The target is a plasmid stabilization system protein from Methylobacteriaceae, or possibly one domain of it.

Target sequence: MKLLVSATATRRLREIADYIHERHPAAARSVGRAIEDAFDLVGRYPEVRRRLPKRVRRFAVPRLPDLIYYTVDERADAVVILTVRHGARRPST

The binding site combined a basic helix face, several strands bearing hydrophobic and charged side chains, and a loop rich in lysine and arginine. The binder was a nanobody.

Starting design: QVQLQESGGGLVQAGGSLRLSCAASGSISDGDVMGWYRQAPGKQREFVAISIDEVTKYAGSVKGRFTISRDNAKNTVYLQMNSLEPEDTAVYYCNVDKDLTDYWGQGTQVTVSA

Modelled complex:
């Protein structure tokens, strides 16, 4: 399957990288790479459940507080990364 | 626990419009996956539209005619349905995926007459 990354996901990844750089500059590149490696992993091994009505899948990036949201578009033979969210990035308690 | 209540369904002539609403009892954020699905008699429930973060996606059969939107301040998601066709007749269900848990409404009937 083809891997497609949405403009939103690309922008969110950049925002996460900037957030990490501000707080842990030595870790920023490795976290960004770990998230990109997770995009590739999802592209190779997507969760496919053709009988399920739900369209959006989630993938938790190993050892990071990041969630990848994606779809499988079987007609386009593609996995589409819709967005990524970082559990510690936005103000929270 | 999130409870979902759909509204706005009804009978409409082909070519008409309806706006469905889904009110959630709890807080809804941009990280929650919100969606609309439909089930016609004797068929499997099928995908209509989803919203997650700034991203929306539509089933091919409704693209250009239906629009999903959300108002997080009101904990509500909408489905604007234009240019309705008899084939759009179904029970429409709201779905919210929050904190690894799926929540579904009871559905609202949409009937499109020729």
């Amino acid at each position: 399957m083809k891997l497609l990354v949405s403009a939103t996901a690309t922008r969110r990844l950049r925002e996460i990288a900037d957030y990490i750089h501000e707080r842990h500059p030595a870790a920023a590149r490795s976290v960004g790479r770990a998230i990109e490696d997770a995009f590739d992993l999802v592209g190779r091994y997507p969760e496919v459940r053709r009988r399920l009505p739900k369209r959006v899948r989630r993938f938790a990036v190993p050892r990071l507080p990041d969630l990848i949201y994606y779809t499988v578009d079987e007609r386009a033979d593609a996995v589409v990364i819709l967005t990524v969210r970082h559990g510690a990035r936005r103000p929270s308690t | 626990q999130v409870q979902l209540q759909e509204s706005g369904g009804g009978l409409v002539q082909a070519g008409g419009s309806l706006r469905l609403s889904c009110a959630a009892s709890g807080s809804i954020s941009d990280g929650d996956v919100m969606g609309w699905y439909r089930q016609a008699p004797g068929k499997q429930r099928e995908f209509v539209a989803i919203s997650i973060d700034e991203v929306t996606k539509y089933a091919g059969s409704v693209k250009g005619r239906f629009t999903i939107s959300r108002d997080n301040a009101k904990n509500t998601v909408y489905l604007q349905m234009n240019s309705l066709e008899p084939e759009d007749t179904a029970v429409y269900y709201c779905n919210v995926d929050k904190d690894l848990t799926d929540y579904w409404g009871q559905g609202t009937q949409v009937t499109v007459s020729a």

Residues are numbered sequentially along each chain, not by an antibody scheme. Nothing was tested at the bench, and all structures and effects on binding are a model's predictions. Each variant was made from, and compared with, the best design so far, called the working design. Mutations always refer to the nanobody.

The first variant, I52W, enlarged a CDR2 isoleucine that rested against the target's Y69. It was predicted to be very harmful. The complex could not be modelled reliably, perhaps because the indole was too bulky for the space beside that tyrosine.

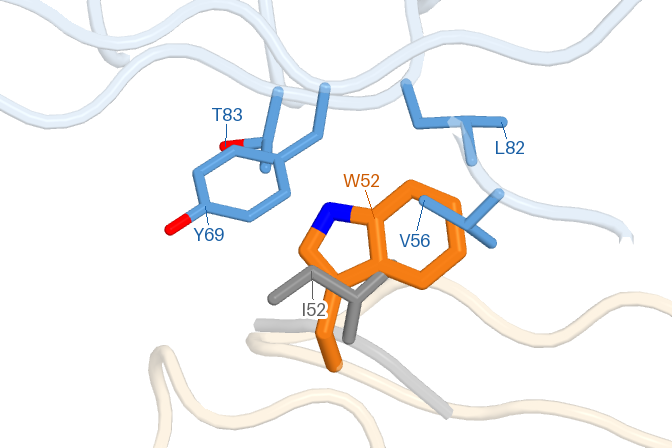
I52W laid onto the earlier pose, with the old side chain gray, the new one orange and the target's V56, Y69, L82 and T83 blue. In every panel, a dashed line is a polar contact in that particular model; some don't hold up in repeat predictions, and the text doesn't count them.

In CDR1, V33 touched the target's V56 and Y69. Replacing it in V33F was predicted to be severely harmful, and no dependable binding geometry emerged. A rigid ring probably overfilled a space suited to a small aliphatic group.

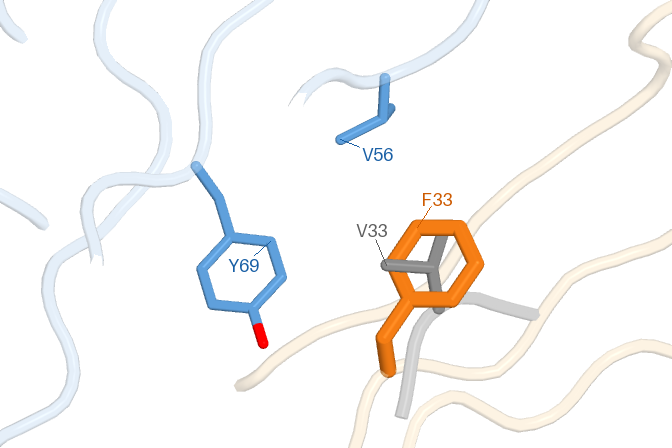
V33F beside the target's V56 and Y69.

D102M removed a CDR3 aspartate that lay against the target's K54 and formed a salt bridge with it. The prediction was that this would be harmful. The pose became uncertain, possibly because methionine gave up the charge pairing without supplying a useful contact in return.

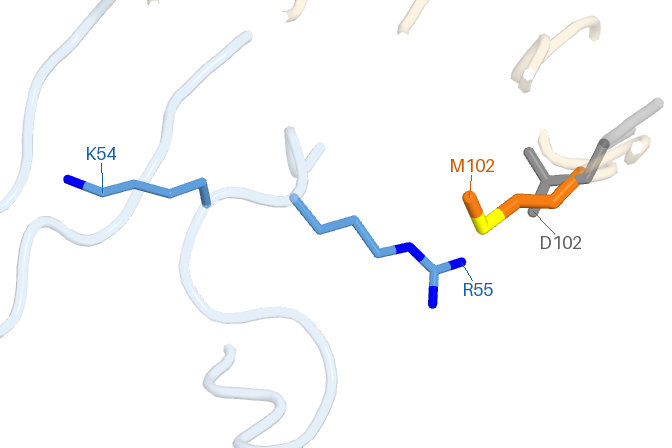
D102M with the target's K54 and R55.

V33I added a single carbon to the valine touching the target's V56 and Y69. This was predicted to be harmless but no improvement, so valine stayed. Isoleucine kept the same partners, suggesting room for slight growth, though not for phenylalanine.

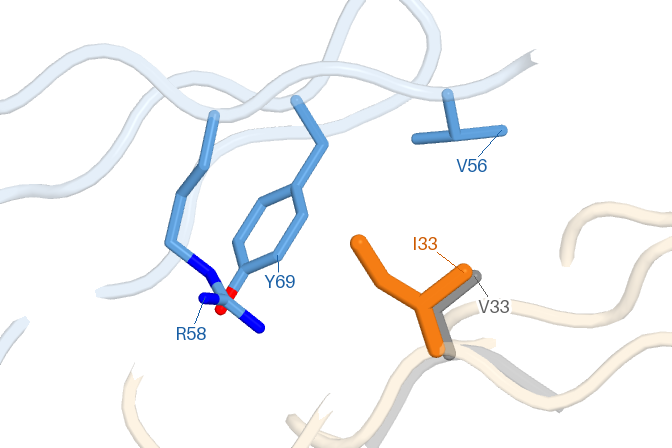
V33I near the target's V56, R58 and Y69.

The next variant paired D53H with D102E. D53, in CDR2, formed a salt bridge with the target's R12 and both touched and hydrogen-bonded to T83, while D102 paired with the target's K54. Together the mutations were predicted to be highly harmful, leaving no trustworthy pose. Histidine would forfeit the charge pairing and glutamate would shift a carboxylate, but their effects could not be separated.

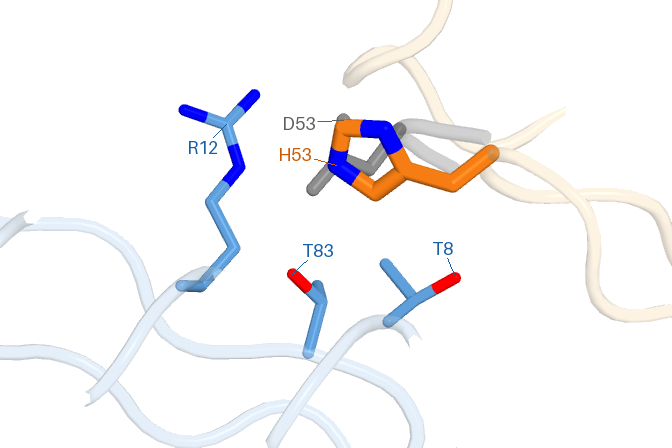
D53H with the target's T8, R12 and T83.

D102N swapped the aspartate paired with the target's K54 for its neutral amide. Despite the similar shape, it was predicted to be very harmful. The nanobody could not be placed with confidence, which suggests that this design depended on the charge when nothing made up for its loss.

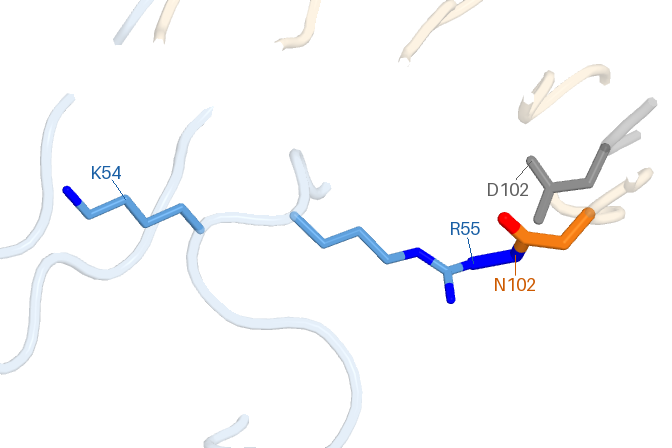
D102N beside the target's K54 and R55.

D30A and L100F came together. D30, in CDR1, only grazed the target's R85, and L100, in CDR3, leaned on the target's R58. The pair was predicted to be strongly harmful and gave no reliable complex. Either lost negative charge near a basic surface or crowding by the ring could have been responsible.

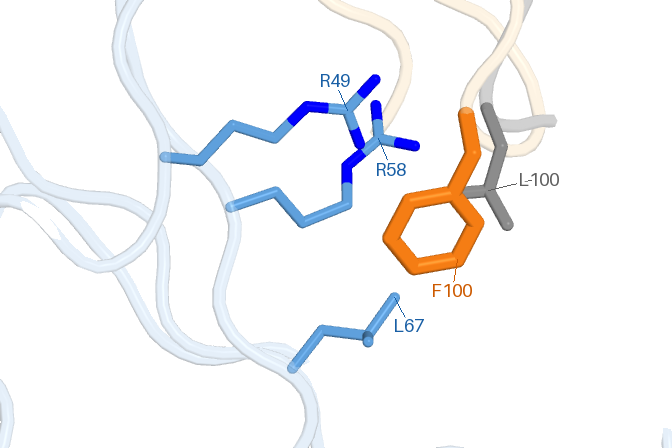
L100F among the target's R49, R58 and L67.

CDR3 offered the target's K54 another salt bridge through D97, which D97N neutralized. This too was predicted to be very harmful. With the binding mode unresolved, the likeliest reading was that an amide could not stand in for a carboxylate here.

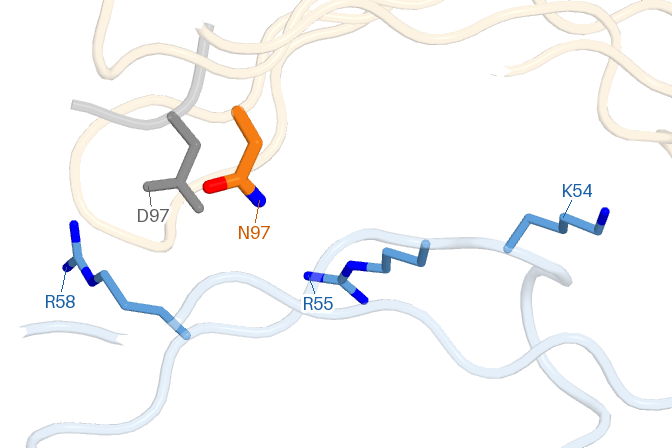
D97N with the target's K54, R55 and R58.

K57Y and L100G changed a CDR2 lysine touching the target's L82 and the leucine against the target's R58. The combination was predicted to be helpful and became the working design. Y57 lay against the target's T71 and D73 and hydrogen-bonded to D73, while G100 only brushed K54 and R58. Tyrosine offered a broad surface with a polar tip, and glycine may have let D97 reach the target's R58, which it now did. Neither mutation was tried alone, so the credit was shared.

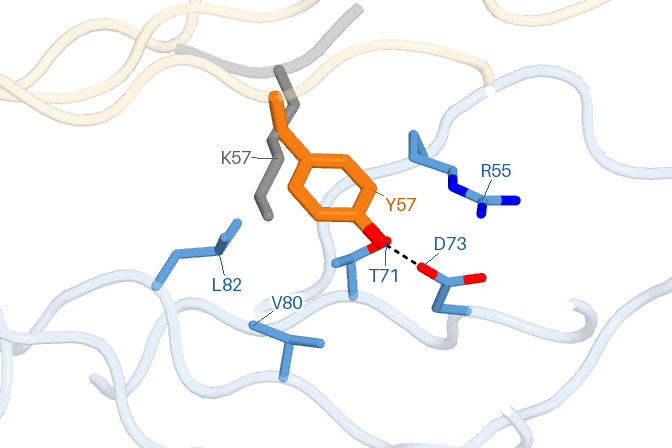
K57Y with the target's R55, T71, D73, V80 and L82.

D97 now formed salt bridges with the target's K54 and R58, plus a backbone hydrogen bond to R58. D97Y was predicted to be severely harmful. Tyrosine merely rested against R58, and the nanobody's E54 lost its salt bridge to the target's R12 while gaining a hydrogen bond to T8. As with asparagine, the missing charge was the probable cause.

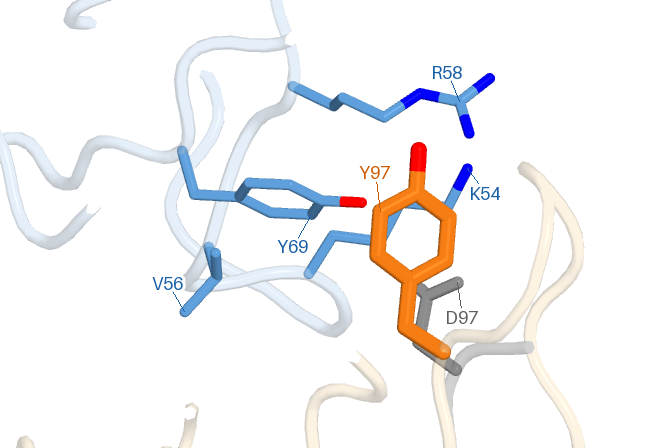
D97Y near the target's K54, V56, R58 and Y69.

E54D and V55F altered neighbors in CDR2. E54 touched the target's T8 and paired with R11 and R12, while V55 sat against the target's T8 and L82. The variant was predicted to be very harmful, and its pose was unreliable. A shorter acid might have fallen short of the arginines, or the ring might have crowded the site.

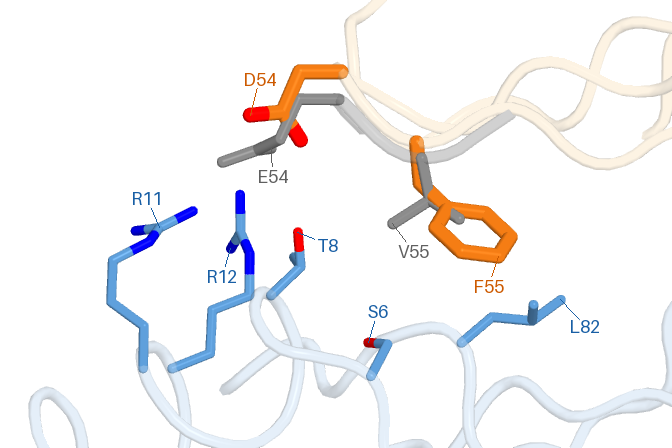
E54D and V55F laid onto the earlier pose, with the target's S6, T8, R11, R12 and L82.

In the working design, D102 made only glancing contact with the target's K54. D102W was predicted to be harmless, with no real gain, and was not kept. Tryptophan lay against the target's P53 and K54. Elsewhere, the nanobody's Y37 lost contact with P53 and its E54 gained a hydrogen bond to the target's T8. The ring may have offset the lost charge, or the aspartate may have mattered less than in the starting design.

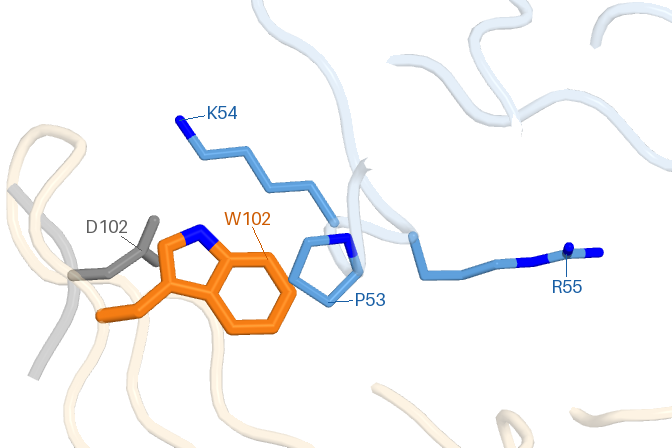
D102W beside the target's P53, K54 and R55.

I50D and Y57M replaced a CDR2 isoleucine touching the target's V56 and the tyrosine that met the target's T71 and D73. The predicted effect was highly harmful, with no credible pose. Putting a charge against valine and removing the hydrogen bond to D73 were both plausible costs, though neither was isolated.

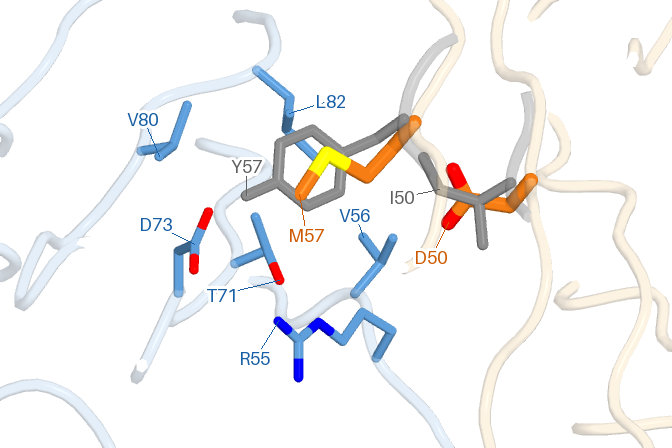
I50D and Y57M laid onto the earlier pose, with the target's R55, V56, T71, D73, V80 and L82.

G31W placed a large side chain in CDR1, where glycine had scarcely reached the target's Y69 and R85. It was predicted to be helpful and joined K57Y and L100G in the working design. Tryptophan spread across the target's Y69, T83, V84 and R85. Covering this largely unused surface apparently outweighed the loss of a salt bridge that the nanobody's D53 had been making with R85.

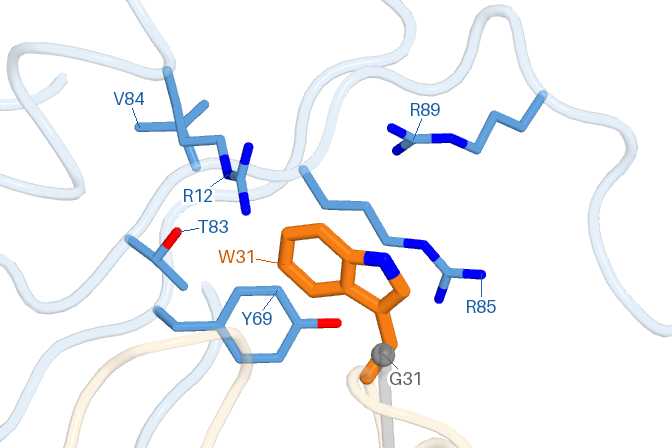
G31W among the target's R12, Y69, T83, V84, R85 and R89.

I52V and D97R shortened the isoleucine now touching the target's Y69 and L82 and reversed the charge facing the target's K54 and R58. This variant was predicted to be very harmful. Valine kept Y69 but lost L82, and arginine traded the salt bridges for a hydrogen bond to the backbone of the target's V56. Charge reversal fitted the earlier losses at position 97, although the smaller valine may also have contributed.

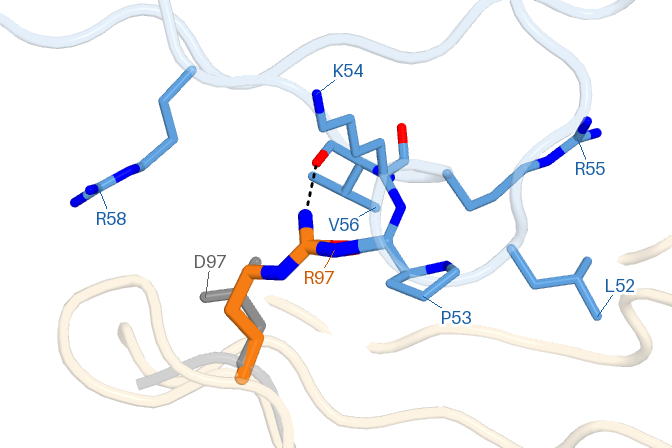
D97R with the target's L52, P53, K54, R55, V56 and R58.

D102H replaced the aspartate, which was again paired with the target's K54. It was predicted to be harmless, changing little overall, and aspartate was retained. Histidine settled against the target's P53, while the nanobody's V33 lost contact with the target's Y69. Both tolerated replacements at 102 were rings that reached P53, but they were tried in later designs than methionine and asparagine, so the background could equally explain the difference.

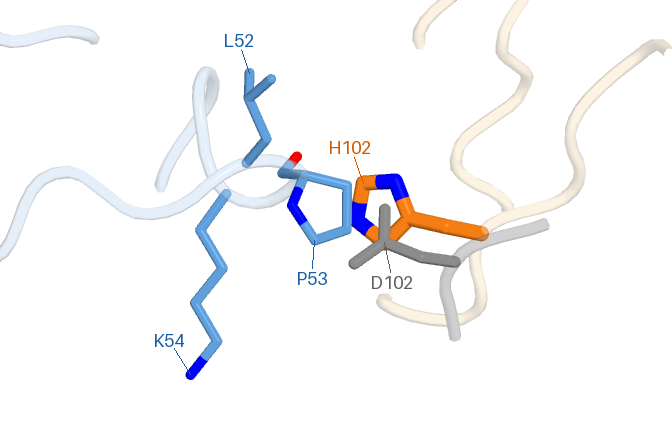
D102H near the target's L52, P53 and K54.

V55F, this time alone, enlarged the valine against the target's T8 and L82. It was predicted to be harmful. Phenylalanine touched the target's S6 and L82, and G100 gained a backbone hydrogen bond to the target's K54, but Y57 lost the target's T71, D73 and V80. The ring seemed to displace CDR2 at the expense of the nearby tyrosine.

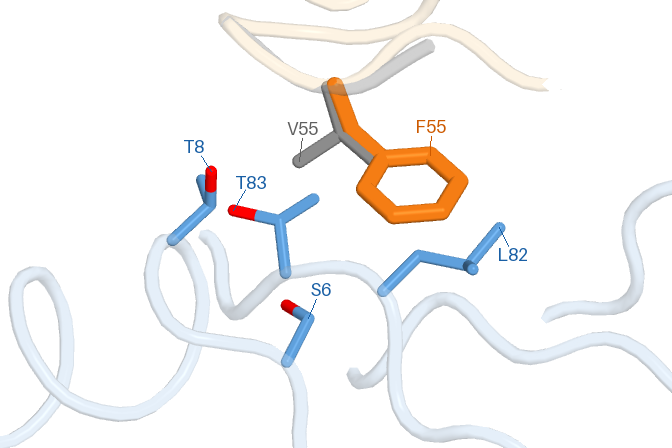
V55F with the target's S6, T8, L82 and T83.

The best design overall carried G31W, K57Y and L100G. It was predicted to be a large improvement on the start, with moderate confidence in the modelled interface.

Final design: QVQLQESGGGLVQAGGSLRLSCAASGSISDWDVMGWYRQAPGKQREFVAISIDEVTYYAGSVKGRFTISRDNAKNTVYLQMNSLEPEDTAVYYCNVDKDGTDYWGQGTQVTVSA

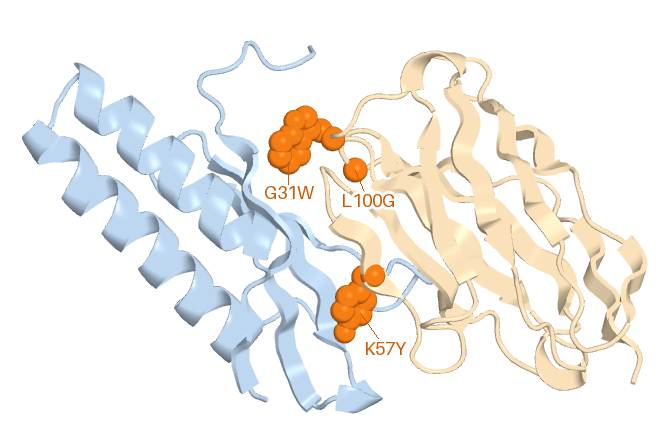
The final complex, with the target pale blue, the nanobody pale orange and side chains that differ from the start as orange spheres.

Against this target, the predictions favored acidic side chains facing the basic patches. The clearest case was D97, between the target's K54 and R58, where every variant lacking it did much worse. D53 and E54 paired with the target's helix arginines, R12 for the former and both R11 and R12 for the latter, though neither was mutated alone. Position 102 favored aspartate at first and later tolerated tryptophan or histidine.

Over the target's V56, Y69 and L82, the predictions favored keeping compact aliphatic residues at 33, 50, 52 and 55, while framework residues Y37, F47 and W104 held the target's loop from P53 to R55. Added aromatic rings were favored where surface seemed free: tryptophan at 31 over the target's Y69 and T83 to R85, and tyrosine at 57 reaching the target's D73, in company with glycine at 100. The changes to avoid, by these predictions, were aromatic bulk at 33, 52 or 55 and loss of the negative charge at 97.